Mutations at a nanobody interface with an Aquimarina TonB C-terminal domain-containing protein

A phenylalanine flanked by an aspartate and a glutamate marks one loop of the target, a TonB C-terminal domain-containing protein from Aquimarina. The site extends from this loop onto helices and strands that also mix acidic and hydrophobic side chains. The binder is a 115-residue nanobody.

Target sequence, possibly a single domain: MQKTFLFTIVCVIINFTGNSQVHEEQEILLIKPTKKEQVYNNDMVDEKAIFKGGDSKLFKFYKNNSKFKIKDFEIPNKSTYFKLYIDCDGNVYSHKIIKSISVNHDKEVEKLVSLMPKWKPAKNNNKLVKVVLIDYITFQ

Starting nanobody: QVQLQESGGGLVQAGGSLRLSCAASGSLSSRNQMTWYRQAPGKQREWVATMNFMYKTYYASSVEGRFTLSRDNAKNTVYLQMNSLKPEDTAVYYCNLTYKLVEYWGQGTQVTVSS

Backbone model:
Amino acid sequence: MQKTFLFTIVCVIINFTGNSQVHEEQEILLIKPTKKEQVYNNDMVDEKAIFKGGDSKLFKFYKNNSKFKIKDFEIPNKSTYFKLYIDCDGNVYSHKIIKSISVNHDKEVEKLVSLMPKWKPAKNNNKLVKVVLIDYITFQ
Amino acid sequence: QVQLQESGGGLVQAGGSLRLSCAASGSLSSRNQMTWYRQAPGKQREWVATMNFMYKTYYASSVEGRFTLSRDNAKNTVYLQMNSLKPEDTAVYYCNLTYKLVEYWGQGTQVTVSS
């Protein structure tokens, strides 16, 4: 018997050595803190996610690992623009091409993103958060 | 919101010099790049010079050696020093600030080089 749950579990119940009470019940819902899925704009957080060593090291990473020549300044009609999604551990876990100049360059961006090391993760209100940012690569 | 203000244009004789200024309000961070373009009557706008986010400078071949970019960080201003001006440098010069798809343009300043 027991405890029938309108709720599912957490060990919320009864018994513990503390005397905190989380309950009732009635309807005890299993409340999961659904803060996820929330991805912040990296430009709006208290501490931004950054590639370790900053933007110059990020450019050097692209330059050293790209099979295409790249420039260190933005030329819009020769640039592939993409979003990077960085999790609370600093992993780049997804990307999205926003503006393409060719399929081959898009595939190169995908490869470069897959090779990225961990970034310094972002923080907001003293908590690690997931972020999205926009970057670009200017191909020759 | 960023606003760009160009100044320093005018009339000058061939062989002379002018210094253009582009002052940015607000967000001229180390991550932005500043670019000068020019457009002569009846022609397409052409790229002149860029200072990238690491302050490296690049020039179109038609102006290299004659034009020099510099920056005053305290004033958030980039300068284009134009020396040995030729009549074909006559154009409206535009300042552009770019950061990852976001662009701002100044209103342009006229440079006229008389022969």

All structures and binding effects here are computed and await experimental testing. Numbering is sequential along each chain. Mutations are in the binder, and three-letter names denote target residues unless assigned to the binder. Each step modifies the incumbent, the best design so far.

Step 1 changes arginine 31 to leucine in CDR1, asparagine 52 to glutamate and tyrosine 58 to methionine in CDR2, and leucine 101 to phenylalanine in CDR3. The arginine pairs with Asp55, the asparagine and tyrosine contact Asp72 and Phe73, and the leucine meets Glu74 and Tyr81. With these mutations in place, predicted binding is far weaker than for the incumbent. No reliable pose emerges. Removing a salt bridge while placing an acid beside Asp72 is a plausible cause.

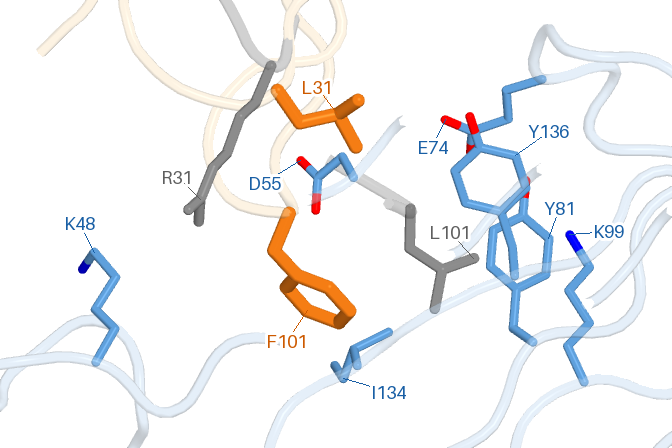
Arginine 31 to leucine and leucine 101 to phenylalanine, laid onto the earlier pose near Asp55, Glu74 and Tyr81, with old side chains gray, new ones orange and target residues blue. Throughout, dashed lines are the polar contacts of just the one model drawn; the text follows the consensus of the predictions, so the two can differ.

Step 2 changes threonine 98 to serine and lysine 100 to arginine in CDR3. The threonine rests on Glu74, and the lysine lies along Ile134 to Tyr136, pairing with Asp135. The mutations are expected to weaken binding. The pose is uncertain, but since charge is conserved, side-chain shape may matter here.

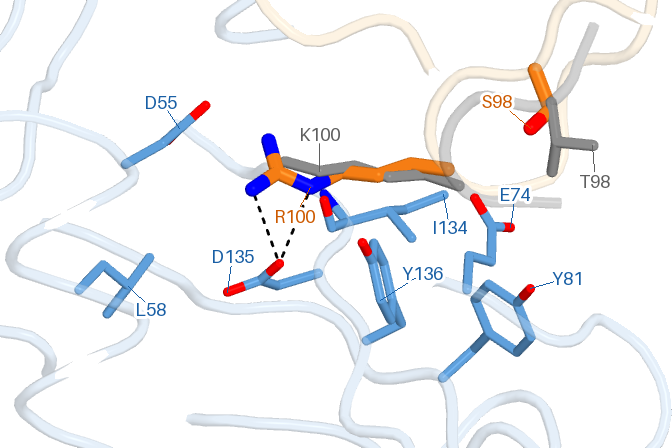
Threonine 98 to serine and lysine 100 to arginine, with Glu74, Ile134, Asp135 and Tyr136.

Step 3 changes methionine 54 to leucine and tyrosine 58 to lysine in CDR2, and threonine 98 to arginine and tyrosine 99 to valine in CDR3. The methionine touches Ser56 and Asp72, tyrosine 58 Asp72 and Phe73, and the threonine Glu74, while tyrosine 99 grazes Asp43 and Glu74. The variant is a far better predicted binder and becomes the incumbent, carrying all four mutations forward. The leucine reaches Phe59, the lysine lies on Phe73, the arginine spans Glu74 and Pro76, and the valine has no lasting contact. Binder Arg31 moves its salt bridge to Asp135, and two CDR3 backbone hydrogen bonds to Glu74 disappear. Better hydrophobic packing and more positive charge at an acidic site probably help, though no mutation is isolated.

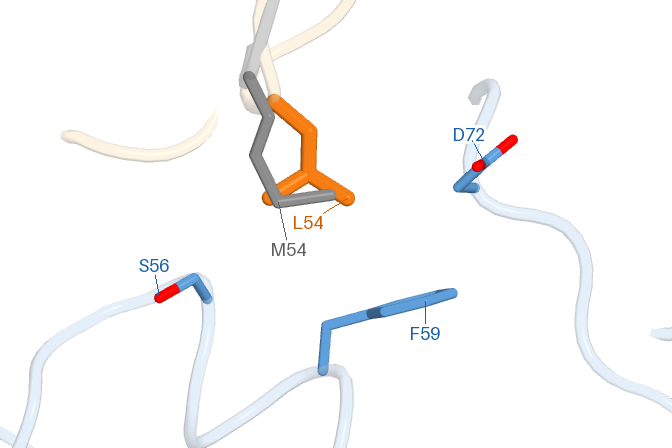
Methionine 54 to leucine, with Ser56, Phe59 and Asp72.

Step 4 changes leucine 54 to methionine, tyrosine 55 to phenylalanine, lysine 58 to alanine and arginine 98 to threonine. The leucine covers Ser56 and Phe59, the tyrosine has no stable partner, the lysine touches Phe73, and the arginine Glu74 and Pro76. The modelled interaction loses strength against the incumbent. The methionine keeps only Phe59, the alanine still meets Phe73, and the threonine just brushes Glu74. The backbone bonds to Glu74 return but apparently cannot offset the lost packing and charge.

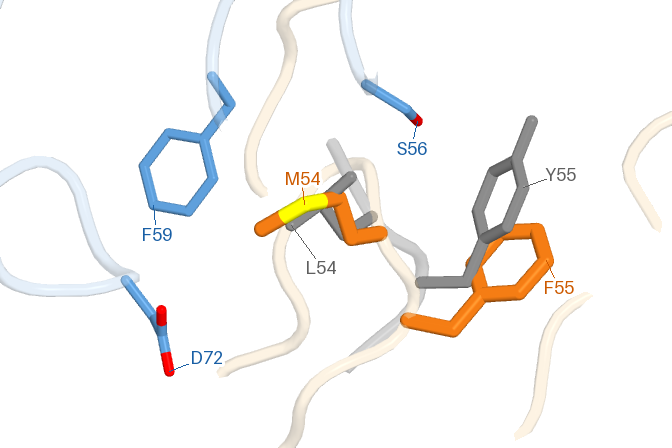
Leucine 54 to methionine and tyrosine 55 to phenylalanine, with Ser56, Phe59 and Asp72.

Step 5 changes arginine 31 to lysine and asparagine 32 to proline in CDR1. The arginine engages Asp55, Asp135 and Tyr136, whereas the asparagine has no steady partner. The model indicates a stronger interface, and both mutations pass into the new incumbent. The lysine keeps the packing and the Asp135 salt bridge but not the hydrogen bonds to Asp55 and Tyr136, and binder Ser29 now bonds to Asp43. The contacts do not readily explain the gain. The proline, which stays clear of the target, may stiffen the loop.

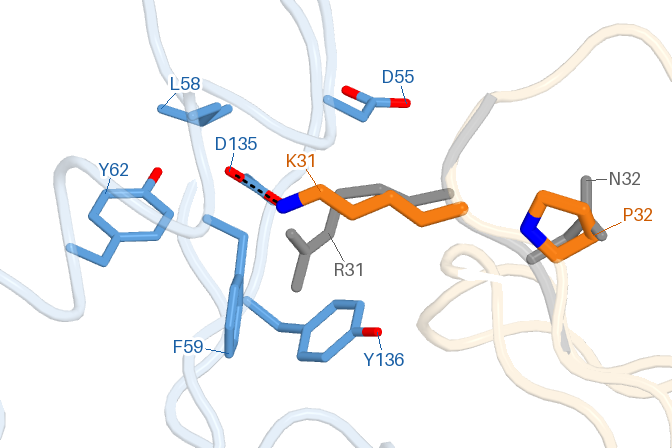
Arginine 31 to lysine and asparagine 32 to proline, with Asp55, Asp135 and Tyr136.

Step 6 changes leucine 28 to glutamine, lysine 31 to alanine, phenylalanine 53 to tyrosine and lysine 58 to tyrosine. The leucine grazes Lys48, lysine 31 pairs with Asp135, the phenylalanine covers Asp55 and Phe59, and lysine 58 touches Phe73. With these substitutions, computed binding is much weaker. The glutamine and alanine make no lasting contact, and tyrosine 53 misses Phe59. New hydrogen bonds to Asp72 seemingly do not compensate for removing two positive charges.

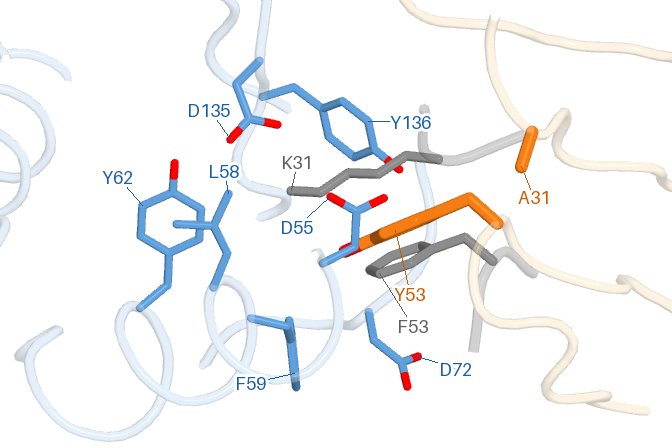
Lysine 31 to alanine and phenylalanine 53 to tyrosine, with Asp55, Phe59, Asp135 and Tyr136.

Step 7 changes threonine 50 to valine, phenylalanine 53 to tyrosine, lysine 56 to valine and leucine 101 to serine. The threonine touches Phe73, the phenylalanine Asp55 and Phe59, and the leucine Tyr81 and Ile98, while the lysine pairs with Asp72. The mutations are expected to leave binding about as it is, and the incumbent stays. Both valines lie against Phe73, the tyrosine keeps Asp55, and the serine keeps Tyr81. Regained backbone bonds to Glu74 may balance the lost salt bridge and packing.

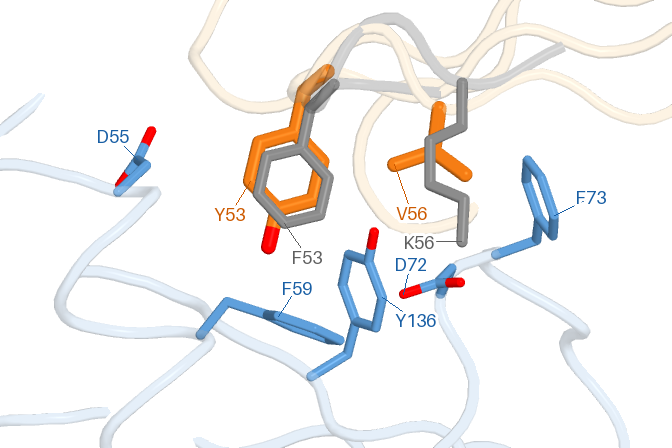
Phenylalanine 53 to tyrosine and lysine 56 to valine, with Asp55, Phe59, Asp72 and Phe73.

Step 8 changes asparagine 52 to isoleucine, threonine 57 to glutamate, arginine 98 to glycine and lysine 100 to arginine. The asparagine bonds to the Asp72 backbone, the threonine skims Phe73, the arginine covers Glu74 and Pro76, and the lysine sits among Tyr81, Ile134 and Tyr136. The variant is a far worse predicted binder, without a dependable pose. Isoleucine cannot supply the asparagine's hydrogen bond, and a more negative binder probably suits this site poorly.

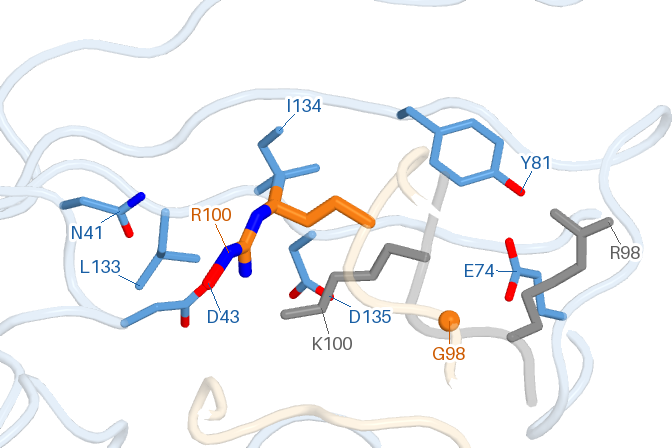
Arginine 98 to glycine and lysine 100 to arginine, with Glu74, Tyr81, Ile134 and Asp135.

Step 9 changes serine 30, which brushes Asp55, to aspartate, and phenylalanine 53, which lies on Asp55 and Phe59, to methionine. The modelled interaction loses much of its strength. The aspartate sits near Asp43 and Asp55, the methionine misses Phe59, and binder Ser29 releases Asp43. Repulsion between acids is a likely contributor.

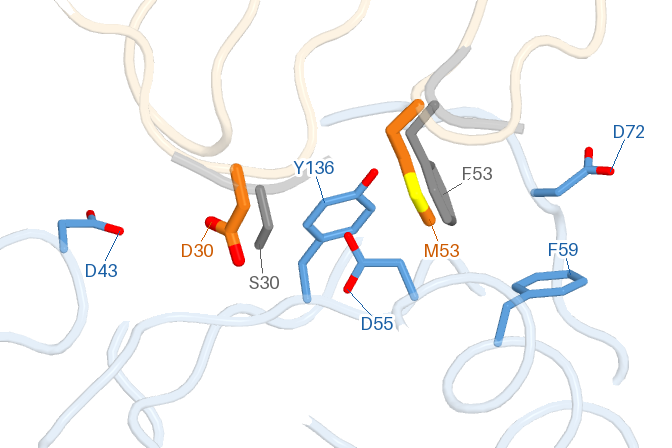
Serine 30 to aspartate and phenylalanine 53 to methionine, with Asp43, Asp55 and Phe59.

Step 10 changes leucine 54, on Ser56 and Phe59, to isoleucine, and arginine 98, on Glu74 and Pro76, to valine. The model indicates a greatly weakened interface. The isoleucine keeps both partners, but the valine hardly reaches Glu74, and binder Leu101 leaves Ile98. As in step 4, the backbone bonds to Glu74 return without rescuing the design, which suggests that the long, basic side chain is worth more.

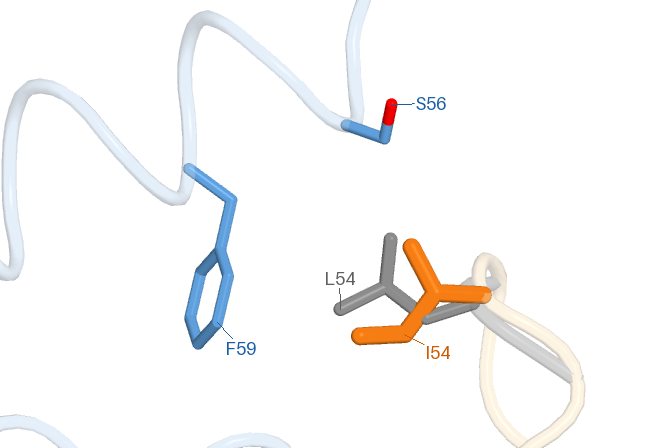
Leucine 54 to isoleucine, with the old binder laid onto the new pose beside Ser56 and Phe59.

Step 11 changes serine 30, at the edge of Asp55, to leucine, and phenylalanine 53, against Asp55 and Phe59, to asparagine. With both in place, predicted binding is weaker. The leucine meets Asp43, the asparagine makes only glancing contacts, and binder Lys31 loses its salt bridge. The missing ring and a disturbed CDR1 could both contribute.

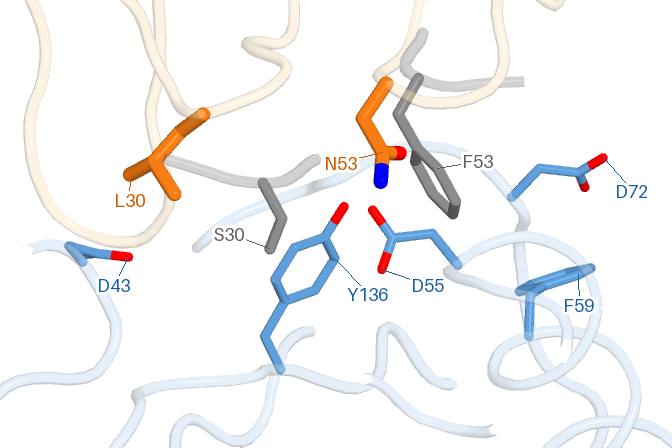
Serine 30 to leucine and phenylalanine 53 to asparagine, with Asp43, Asp55 and Phe59.

Step 12 changes leucine 28, which grazes Lys48, to serine, and asparagine 52, which holds the Asp72 backbone and touches Phe73, to glutamate. The pair is expected to weaken binding greatly, and no credible pose results. Glutamate is the likelier cause, since it cannot donate a hydrogen bond and would face an acid.

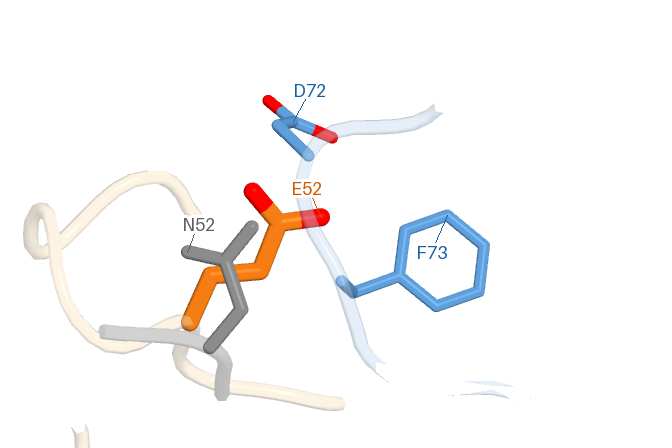
Asparagine 52 to glutamate, with Asp72 and Phe73.

Step 13 changes threonine 50 to isoleucine and asparagine 52 to glutamine. Both original residues touch Phe73, and the asparagine also bonds to the Asp72 backbone. The variant is a much poorer binder in the model. The glutamine keeps Phe73 but loses the bond, while the isoleucine and binder Lys56 and Lys58 all lose Phe73. The larger side chains may push the target loop away.

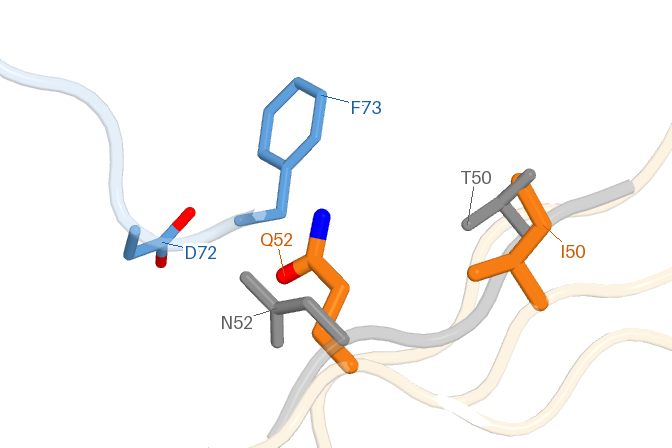
Threonine 50 to isoleucine and asparagine 52 to glutamine, with Asp72 and Phe73.

Step 14 changes leucine 28 to isoleucine, lysine 31 to proline, leucine 54 to methionine and glutamate 103 to glutamine. Leucine 28 skims Lys48, the lysine engages Asp55, Asp135 and Tyr136, leucine 54 covers Ser56 and Phe59, and the glutamate has no regular partner. The computed interaction loses considerable strength. The methionine adds Asp72, but the proline retains only Asp55. Binder Lys100 takes over Asp135 while giving up packing on Ile134, apparently a poor exchange.

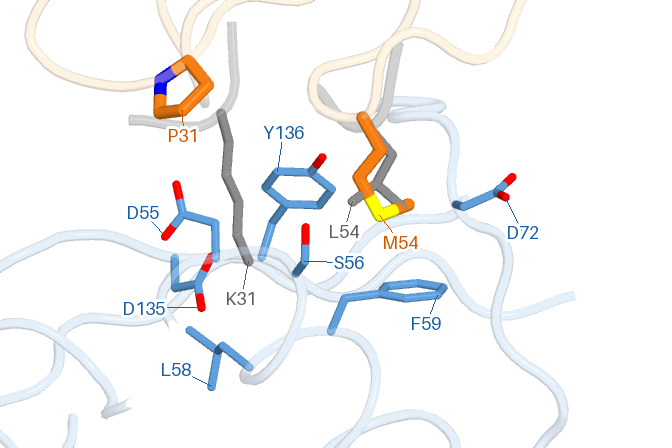
Lysine 31 to proline and leucine 54 to methionine, with Asp55, Ser56, Phe59 and Asp135.

Step 15 changes leucine 28 to isoleucine, asparagine 52 to methionine, leucine 54 to isoleucine and lysine 56 to arginine. Leucine 28 brushes Lys48, leucine 54 covers Ser56 and Phe59, and the asparagine and lysine both engage Asp72 and Phe73. The model points to a far weaker interface. The arginine preserves the Asp72 salt bridge, but the methionine forms no hydrogen bond, and binder positions 50, 56 and 58 lose Phe73. The resemblance to step 13 suggests that position 52 has little spare room.

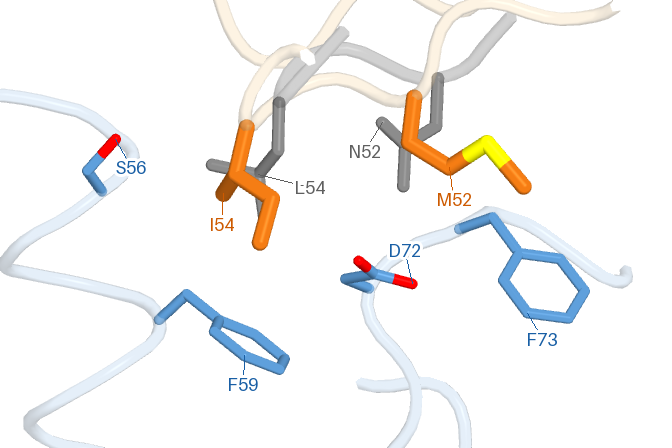
Asparagine 52 to methionine and leucine 54 to isoleucine, with Ser56, Phe59, Asp72 and Phe73.

Step 16 changes lysine 31 to arginine, asparagine 52 to arginine, phenylalanine 53 to tryptophan and lysine 56 to tyrosine. The lysines pair with Asp135 and Asp72 respectively, the asparagine holds the Asp72 backbone, and the phenylalanine covers Asp55 and Phe59. With these mutations, predicted binding is far weaker and the pose is unresolved. Every replacement is bulkier, so crowding is a reasonable inference.

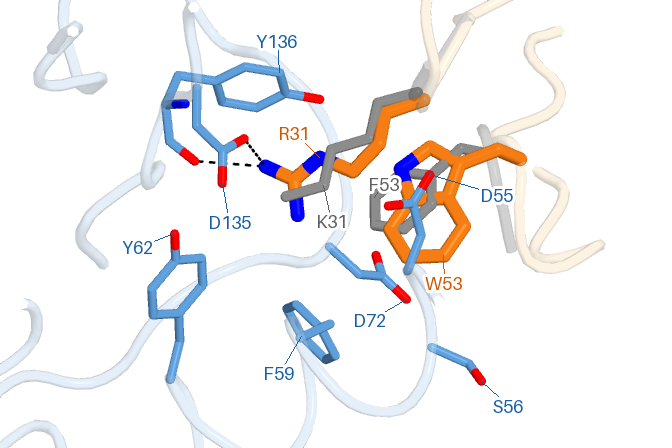
Lysine 31 to arginine and phenylalanine 53 to tryptophan, with Asp55, Phe59, Asp135 and Tyr136.

Step 17 changes serine 29, which bonds to Asp43, to tyrosine, and serine 30, which grazes Asp55, to tyrosine. The mutations are expected to weaken binding. Tyrosine 29 finds no partner, while tyrosine 30 spreads over Asp55, Leu133 and Asp135. Binder Lys100 turns toward Asp43, losing Tyr136 and its bond to the Ile134 backbone, so the added ring may displace a more useful contact.

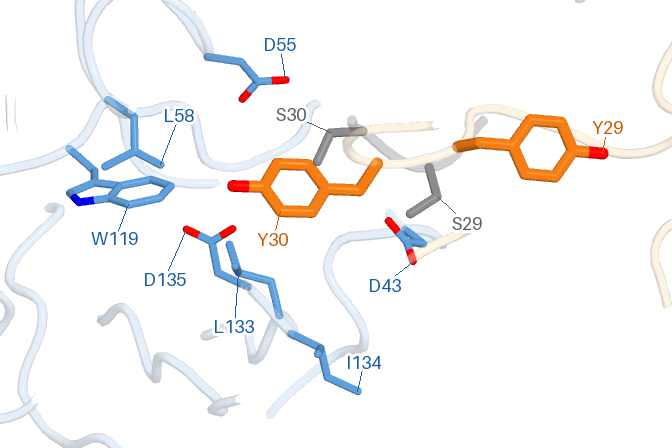
Serine 29 to tyrosine and serine 30 to tyrosine, with Asp43, Asp55, Leu133 and Asp135.

The best design overall comes from step 5, with a confidently modelled interface and far better predicted binding than the start. It carries arginine 31 to lysine, asparagine 32 to proline, methionine 54 to leucine, tyrosine 58 to lysine, threonine 98 to arginine and tyrosine 99 to valine.

Final nanobody: QVQLQESGGGLVQAGGSLRLSCAASGSLSSKPQMTWYRQAPGKQREWVATMNFLYKTKYASSVEGRFTLSRDNAKNTVYLQMNSLKPEDTAVYYCNLRVKLVEYWGQGTQVTVSS

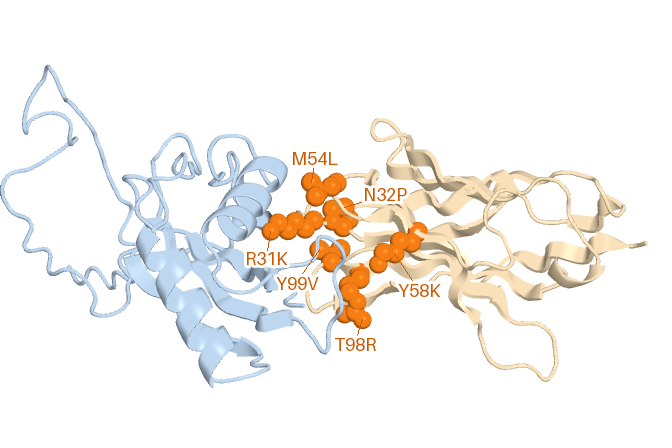
The whole final complex, with the target pale blue, the binder pale orange and side chains that differ from the start as orange spheres.

The predictions favor a binder that meets this target's acids with long, basic side chains and covers its aromatic rings without crowding them, although mutations always came in groups and individual preferences are inferred. The clearest preference is for binder Asn52, a compact hydrogen-bond donor to the Asp72 backbone: every variant replacing it fares far worse. Binder Thr50, Lys56 and Lys58 join it around Phe73. An aromatic ring at binder position 53 and leucine at 54 suit the helical patch of Asp55, Ser56 and Phe59. Binder Lys31 pairs with Asp135, binder Arg98 lies across Glu74 and Pro76, and binder Lys100 fits among Tyr81, Ile134 and Tyr136. Binder positions 50, 53, 56 and 101 tolerate the combined changes of step 7. The predictions disfavor acids at binder positions 30 and 52, large residues at 29, 30 and 52, short side chains at 31 and 98, and arginine at 100.